# A nanobody against a YkuS family protein

The starting design was a 120-residue nanobody (VHH) that sat mainly against the loops of a YkuS family protein from Negativicutes. Every structure and effect described here came from computational prediction, and none was measured.

Target sequence: MRLISVETGLNEVKAHLKNCGYEVVDMGQCFRPVEATVYTGERSGATYSARSAENTVLVNAAGLTPEQVATELADKI

Starting design: EVQLVESGGGLVQPGGSLTLSCAASGFTVSNFIMAWYRQAPGKKRELVAGVKISGSTKYMDSVKGRFTISRDNAKNSVYLQMNSLRAEDTAVYYCAALEYRGGIQTNHYWGQGTLVTVSS

Structure prediction before any mutation:
Amino acid sequence: MRLISVETGLNEVKAHLKNCGYEVVDMGQCFRPVEATVYTGERSGATYSARSAENTVLVNAAGLTPEQVATELADKI
Amino acid sequence: EVQLVESGGGLVQPGGSLTLSCAASGFTVSNFIMAWYRQAPGKKRELVAGVKISGSTKYMDSVKGRFTISRDNAKNSVYLQMNSLRAEDTAVYYCAALEYRGGIQTNHYWGQGTLVTVSS
Repeated sequence: MRLISVETGLNEVKAHLKNCGYEVVDMGQCFRPVEATVYTGERSGATYSARSAENTVLVNAAGLTPEQVATELADKI
Repeated sequence: EVQLVESGGGLVQPGGSLTLSCAASGFTVSNFIMAWYRQAPGKKRELVAGVKISGSTKYMDSVKGRFTISRDNAKNSVYLQMNSLRAEDTAVYYCAALEYRGGIQTNHYWGQGTLVTVSS
């Protein structure tokens, strides 16, 4: 099961992603590597590097429906 | 360049002890969440122990009281002291580092692993 970190308060996004078969945790420090983080707001231009080590995919949910967030996750992870 | 190098694995009898080391370069261990994972053949990789940037620790239930994670900032290293080892502790042990920026996990890194075999 793929682990997705989601910003606190994005309850419809969390519910939809759980229904799609993802494991969802609240955004925040944890001991588990996550495959993606879904967030909103001012974190524009969030950057990840392409390396042989794994990078976390960042998805800005602003202006997206929960279904659109799920589509972007599936395309990117 | 981030690198994690584990060492200290080996063959040990039940009831024995081992200390695993994870030497880090390319970042400061006190600025990352550091963890030990293990993976036994045919099983999923699982969290064994972790230490947050704040210093708080977490242990899986089956290792509490037997394993201790520690961070040595002067040596830029993380250790796992494993006592009272059991056959079910046999696994490849991996050091992991989790990078956070602005409250978001942005990267994670793994070492190559070190094998621990607990057998009579």

Residues were numbered sequentially along each chain, without an antibody numbering scheme. Target Phe31 lay among binder Ile33, Leu47, Lys52, Lys58 and Leu98, with its backbone hydrogen-bonded to binder Tyr37. Nearby, target Pro33 rested against the framework residues Tyr37 and Trp110 and part of CDR3, the nanobody's third binding loop. CDR3 also ran along target Gly28 to Val34 and reached Thr37, Tyr39, Arg43, Glu54 and Thr56.

## CDR3 along the target's loops

The first design carried His108Phe. In the starting structure, this CDR3 histidine lay against target Pro33 and shared a backbone hydrogen bond with target Glu54. The mutation was computed to be favorable, and the design became the incumbent, the best so far and the base for further mutations. Phe108 packed against target Arg32 and Pro33, while binder Gly103 gained a backbone hydrogen bond with target Gly28. Several contacts were lost, including the backbone bonds to target Glu54 and Thr56. A nonpolar ring probably suited the proline surface better than the more polar histidine.

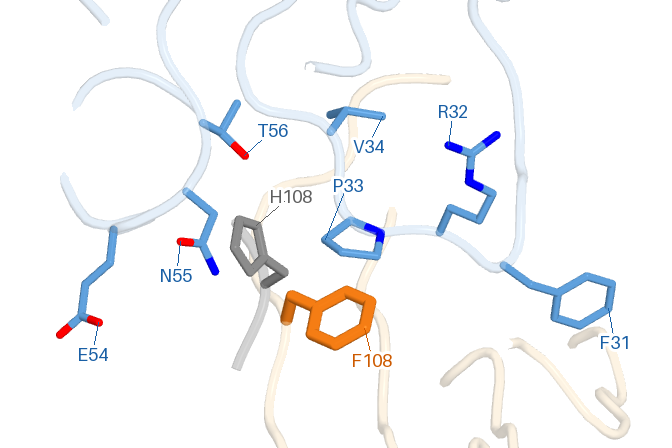
His108Phe beside target Arg32, Pro33 and Glu54, with the old side chain in gray, the new one in orange and target residues in blue. In every panel, a dashed line is a polar contact in that particular model; some don't hold up in repeat predictions, and the text doesn't count them.

Asn107Gly removed the neighboring side chain, which only grazed target Ala53. This design scored level with the incumbent and was not kept. Gly107 had no stable contact with the target, although binder Ile104 picked up target Leu58. In this setting the asparagine appeared to contribute little.

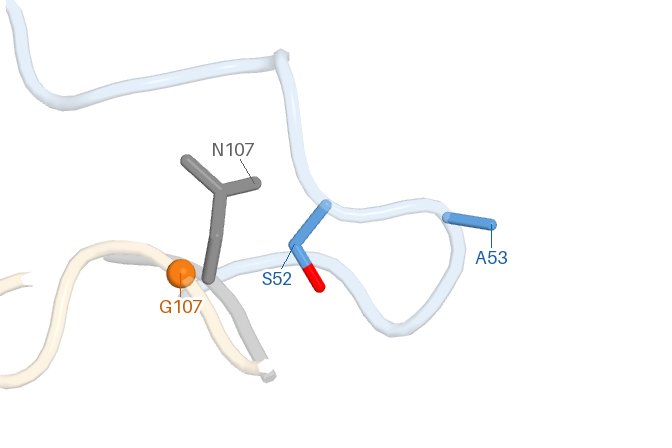
Asn107Gly near target Ser52 and Ala53.

Leu98Met+Gly103Asp changed a leucine that touched target Phe31 and the glycine whose backbone bonded to target Gly28. The pair scored above the incumbent and replaced it. Met98 reached both Phe31 and Pro33 of the target. Asp103 kept the backbone bond, packed against target Met27 and Gly28, and formed a salt bridge with target Arg43. Elsewhere, the backbone of binder Gly102 bonded to target Gln29, and that of binder Gln105 switched from target Thr56 to Thr37. A flexible hydrophobic chain and a complementary charge were both plausible benefits, but neither mutation was tested alone.

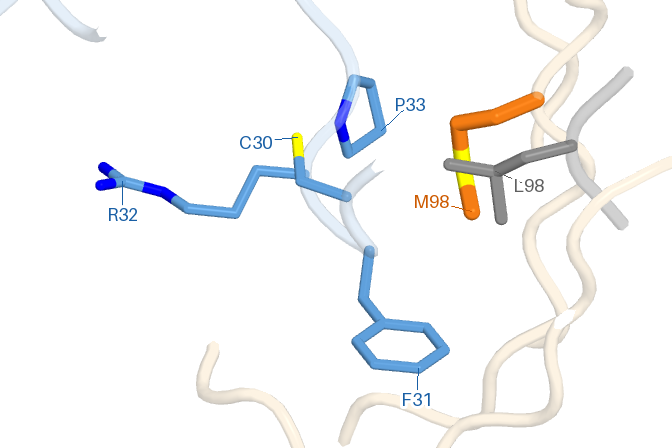
Leu98Met beside target Phe31, Arg32 and Pro33.

Gln105Asp altered a CDR3 glutamine that hydrogen-bonded to the backbone of target Arg32 and Val34 and lay against Pro33 and Val34. It was computed to be strongly unfavorable. The complex could no longer be placed reliably, so no new contacts could be read. Aspartate is shorter than glutamine, negatively charged and unable to donate hydrogen bonds, which probably made it a poor partner for that stretch of backbone.

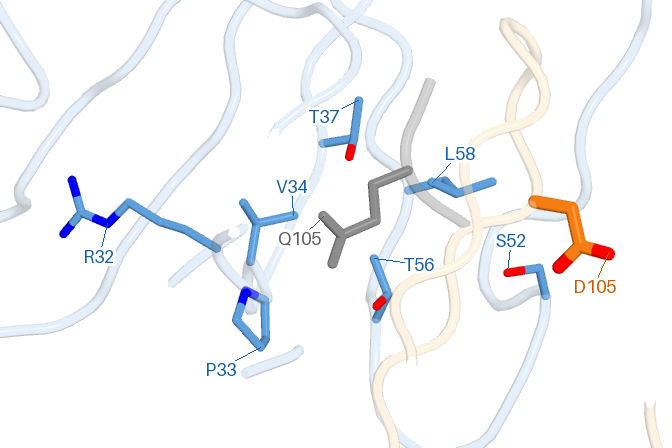
Gln105Asp laid onto the earlier design's pose, near target Arg32, Pro33, Val34 and Thr37.

Gln105Leu exchanged the same backbone-bonding amide for a hydrocarbon side chain of roughly similar size. The design fell far below the incumbent, and its position on the target was uncertain. Leucine could in principle pack against target Pro33 and Val34, so the result suggested that nonpolar contact could not replace the glutamine's hydrogen bonds.

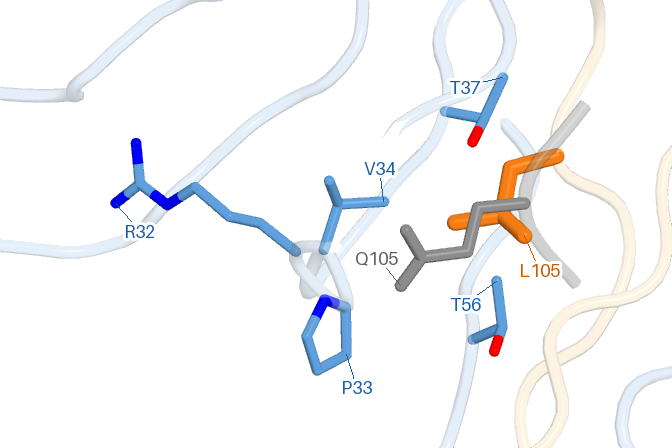
Gln105Leu with target Arg32, Pro33 and Val34.

## Around target Phe31 and Pro33

In CDR1, Ala35Met enlarged a residue that made only glancing contact with target Phe31. The mutation was computed to be unfavorable. Met35 did pack against that ring, but binder Met98 lost target Pro33, binder Ile33 lost target Gln29, and the backbone bond of binder Gln105 moved from target Thr37 back to Thr56. The added bulk may have displaced neighbors in an already well-filled pocket.

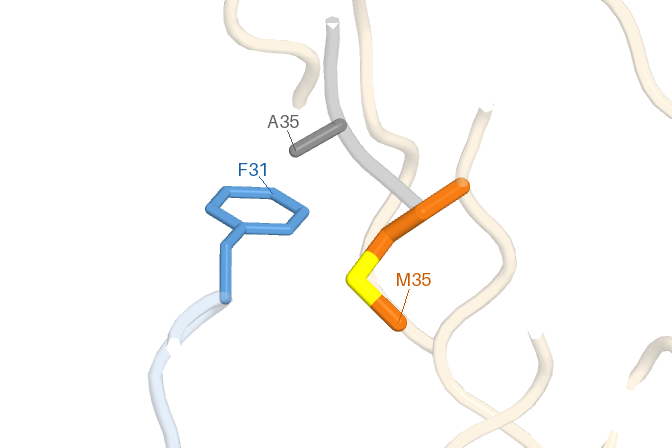
Ala35Met next to target Phe31.

Gln105His put a polar ring in place of the glutamine that held the backbone on either side of target Pro33. It scored far below the incumbent and yielded no dependable model of the complex. Histidine can both donate and accept hydrogen bonds, so polarity alone seemed insufficient. The reach and geometry of the glutamine amide probably mattered too.

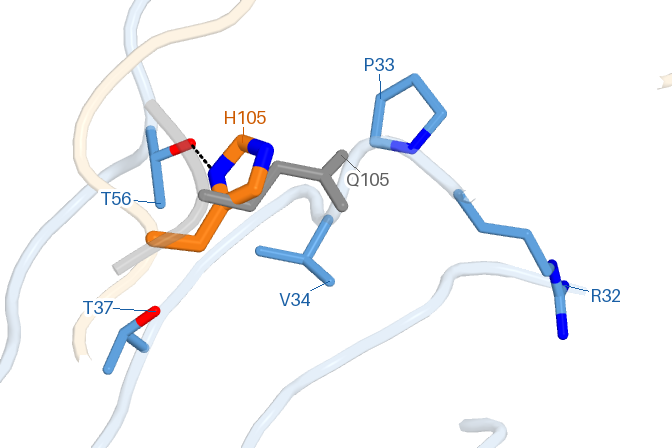
Gln105His with target Arg32, Pro33 and Val34.

Lys58Arg changed a CDR2 lysine that flanked target Phe31. The computed effect was neutral, and the incumbent stayed. Arg58 lay against the same ring, and binder Thr106 gained a contact with target Tyr48. Either long, positively charged side chain appeared able to line this edge of the pocket.

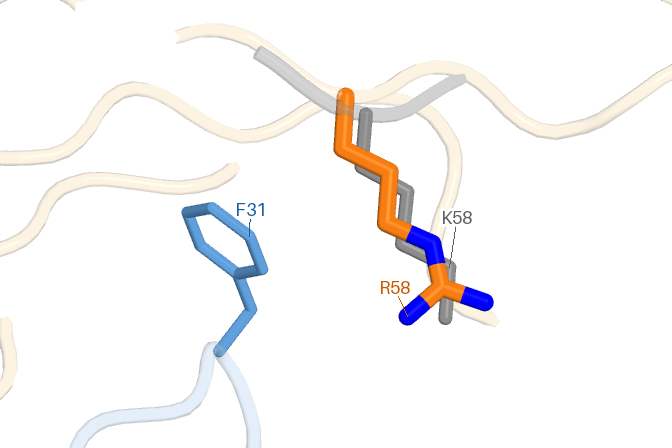
Lys58Arg beside target Phe31.

## CDR3 near target Val34 and Asn55

Asn107Pro replaced an asparagine that, in the incumbent, lightly brushed target Ala53, Asn55 and Thr56. The result was strongly unfavorable, with no trustworthy placement of the nanobody. Proline restricts the backbone and removes its amide hydrogen, so it may have been incompatible with the shape of CDR3 here.

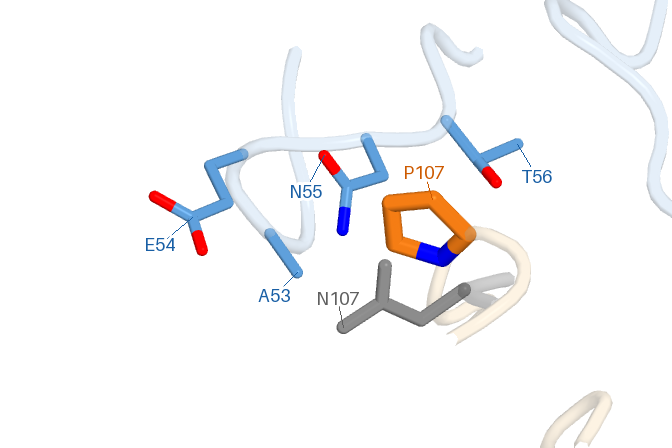
Asn107Pro laid onto the earlier design's pose, near target Ala53, Asn55 and Thr56.

Gly102Ser+Phe108Lys changed both the glycine whose backbone bonded to target Gln29 and the phenylalanine that now lay against target Pro33, Val34 and Asn55. This design scored far below the incumbent, and its contacts could not be assigned with confidence. Lysine may have fitted the largely nonpolar patch poorly, or serine may have strained a turn that relied on glycine. The two effects could not be separated.

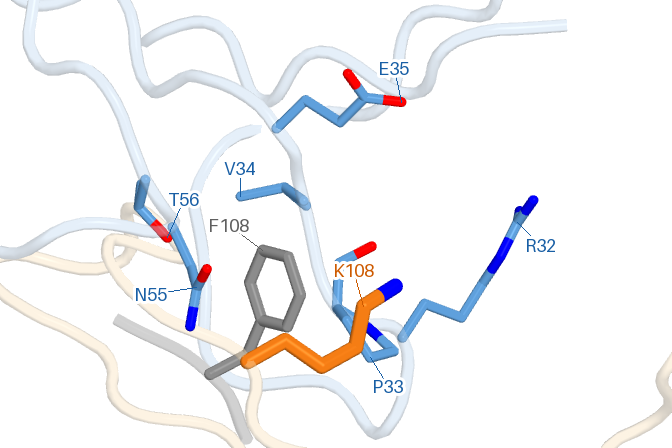
Phe108Lys laid onto the earlier design's pose, near target Pro33, Val34 and Asn55.

Met34Trp+Gln105Ile combined a mutation at a CDR1 methionine that scarcely met target Phe31 with one at the glutamine bonded to target Arg32 and Val34. Together they were computed to be highly unfavorable, leaving the docking unresolved. Isoleucine's lack of side-chain hydrogen bonds fitted the earlier results at position 105, although the bulky tryptophan could also have contributed.

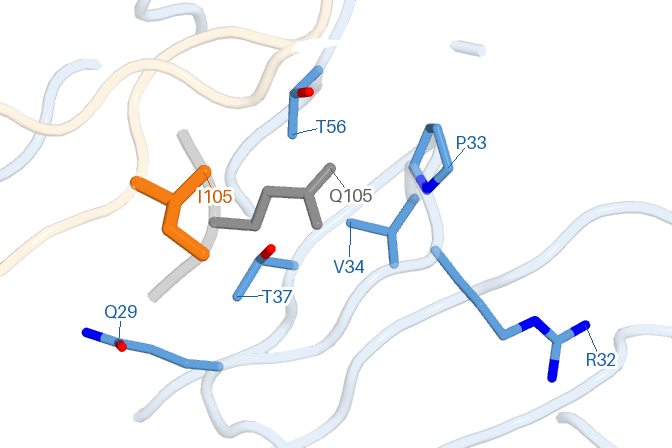
Gln105Ile laid onto the earlier design's pose, near target Arg32, Pro33 and Val34.

In Gln105Phe+Phe108Ser, both of the original residues touched target Pro33 and Val34. The design landed far below the incumbent, and no reliable arrangement emerged. It gave up the amide at position 105 and the ring at position 108, and either loss could have been responsible. A ring at 105 evidently did not compensate.

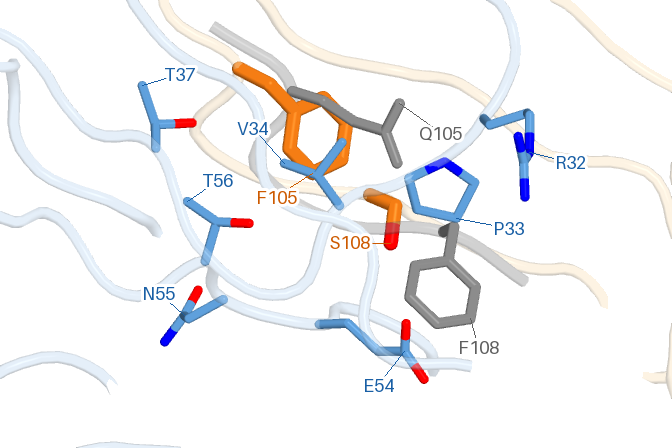
Gln105Phe+Phe108Ser with target Arg32, Pro33, Val34 and Asn55.

## CDR2 beside target Phe31

Gly50Ser+Ser56Asp altered two CDR2 residues at the fringe of target Phe31. The pair scored below the incumbent. Ser50 packed against the ring, whereas Asp56 made no lasting contact. Binder Met98 lost target Pro33, and binder Tyr100 lost its packing and hydrogen bond with target Gly28. As with Ala35Met, crowding near the ring may have disturbed other contacts, though a cost from the new charge could not be excluded.

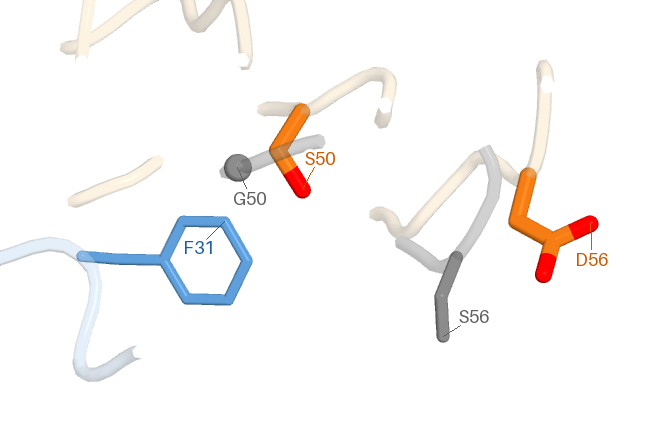
Gly50Ser+Ser56Asp around target Phe31.

## CDR3 facing target Thr37 to Leu58

Ile104Val+Tyr109His changed an isoleucine nestled against target Met27, Thr37, Tyr39 and Tyr48, and a tyrosine that only skimmed target Asn55. The design scored about the same as the incumbent and was set aside. Val104 lost target Tyr39 but kept its other partners, and His109 remained as peripheral as the tyrosine had been.

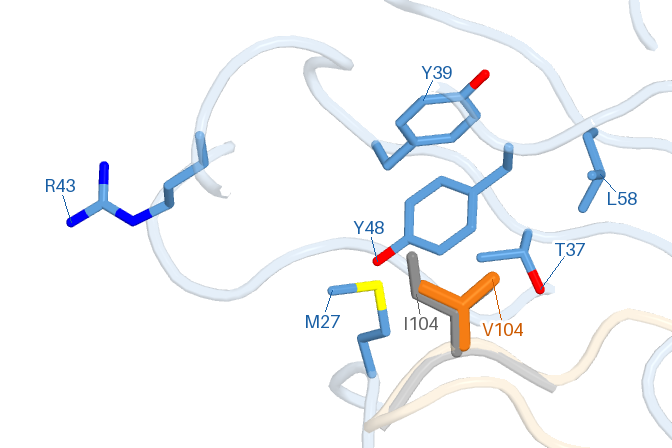
Ile104Val among target Met27, Thr37, Tyr39 and Tyr48.

Ile104Val was then made alone, trimming one carbon from the side chain in that same patch. Its computed effect was also neutral, so isoleucine stayed. Valine again touched target Met27, Thr37 and Tyr48 without reaching Tyr39. That contact therefore seemed dispensable, and the comparison implied that Tyr109His had made little difference.

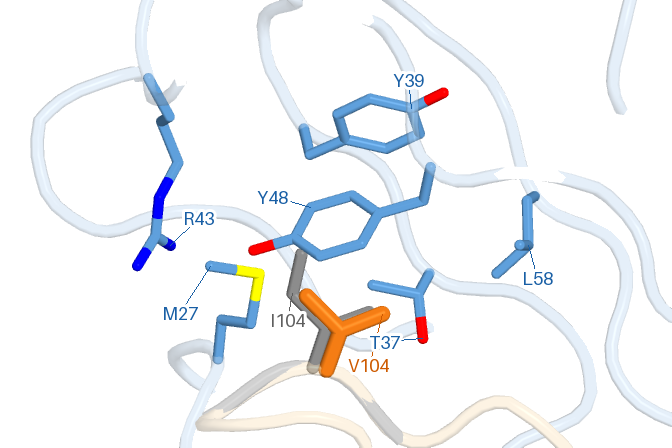
Ile104Val with target Met27, Thr37, Tyr39 and Tyr48.

Arg101Glu reversed the charge of a CDR3 residue that leaned on target Tyr48. The mutation was computed to be favorable, and this design became the incumbent. Glu101 lay along target Arg43, Ser44 and Gly45 and formed a salt bridge with Arg43, while binder Thr106 gained contact with target Leu58. The likely benefit was an attractive charge in place of a repulsive one near the target arginine.

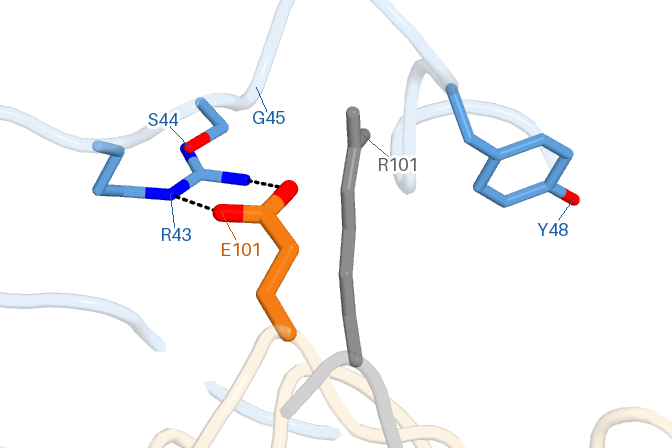
Arg101Glu near target Arg43, Ser44, Gly45 and Tyr48.

Asn107Gly was made on this incumbent, in which the asparagine hydrogen-bonded to the backbone of target Asn55. The design scored far below it. Gly107 only grazed target Glu54, Asn55 and Thr56. The salt bridge from binder Glu101 to target Arg43 disappeared, as did the contacts of binder Ala35 with target Phe31 and binder Ile104 with target Tyr39. The same mutation had been neutral when the asparagine hardly met the target, which suggested that this side chain had since become an anchor for the loop.

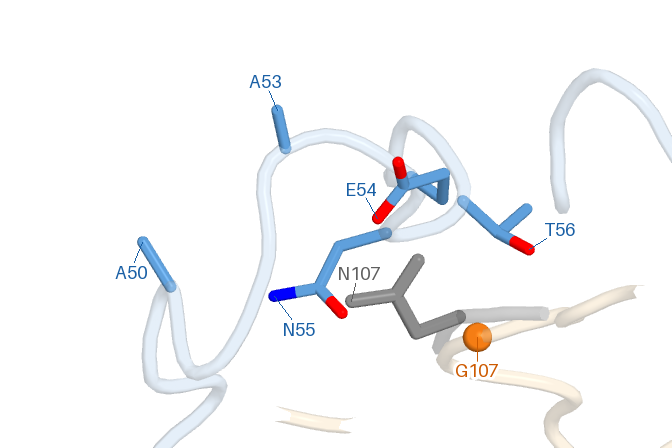
Asn107Gly near target Glu54, Asn55 and Thr56.

## The interface as a whole

The best design overall was Leu98Met+Arg101Glu+Gly103Asp+His108Phe. It scored far above the starting design, and its interface was predicted with confidence.

Final design: EVQLVESGGGLVQPGGSLTLSCAASGFTVSNFIMAWYRQAPGKKRELVAGVKISGSTKYMDSVKGRFTISRDNAKNSVYLQMNSLRAEDTAVYYCAAMEYEGDIQTNFYWGQGTLVTVSS

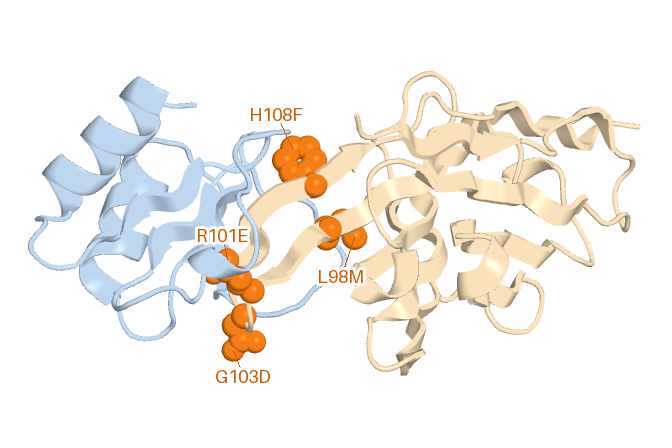
The whole final complex, with the target in pale blue, the binder in pale orange and the side chains that differ from the start as orange spheres.

The predictions favored a binder that enclosed target Phe31 and Pro33 in largely nonpolar surfaces and hydrogen-bonded to the backbone around them. Binder Ile33, Leu47, Lys52, Lys58 and Met98 lined the phenylalanine, while Tyr37, Met98, Trp110 and a phenylalanine at 108 covered the proline. Binder Tyr37, Tyr100 and Gln105 held the target backbone, and glutamine at 105 was the clearest preference, since every design that replaced it scored far lower. Near target Arg43, the predictions favored negative charge. Glutamate at 101 helped on its own and held the salt bridge in the final model, whereas aspartate at 103 was favorable as part of a pair with Met98.

There was room for isoleucine or valine at binder position 104, lysine or arginine at 58, and apparently tyrosine or histidine at 109. The predictions argued against extra bulk at 35 and, less certainly because the mutations came in pairs, against enlarging Gly50 or placing lysine or serine at 108. At 107 they favored keeping asparagine: proline was strongly unfavorable, and so was glycine once the asparagine had engaged the backbone of target Asn55.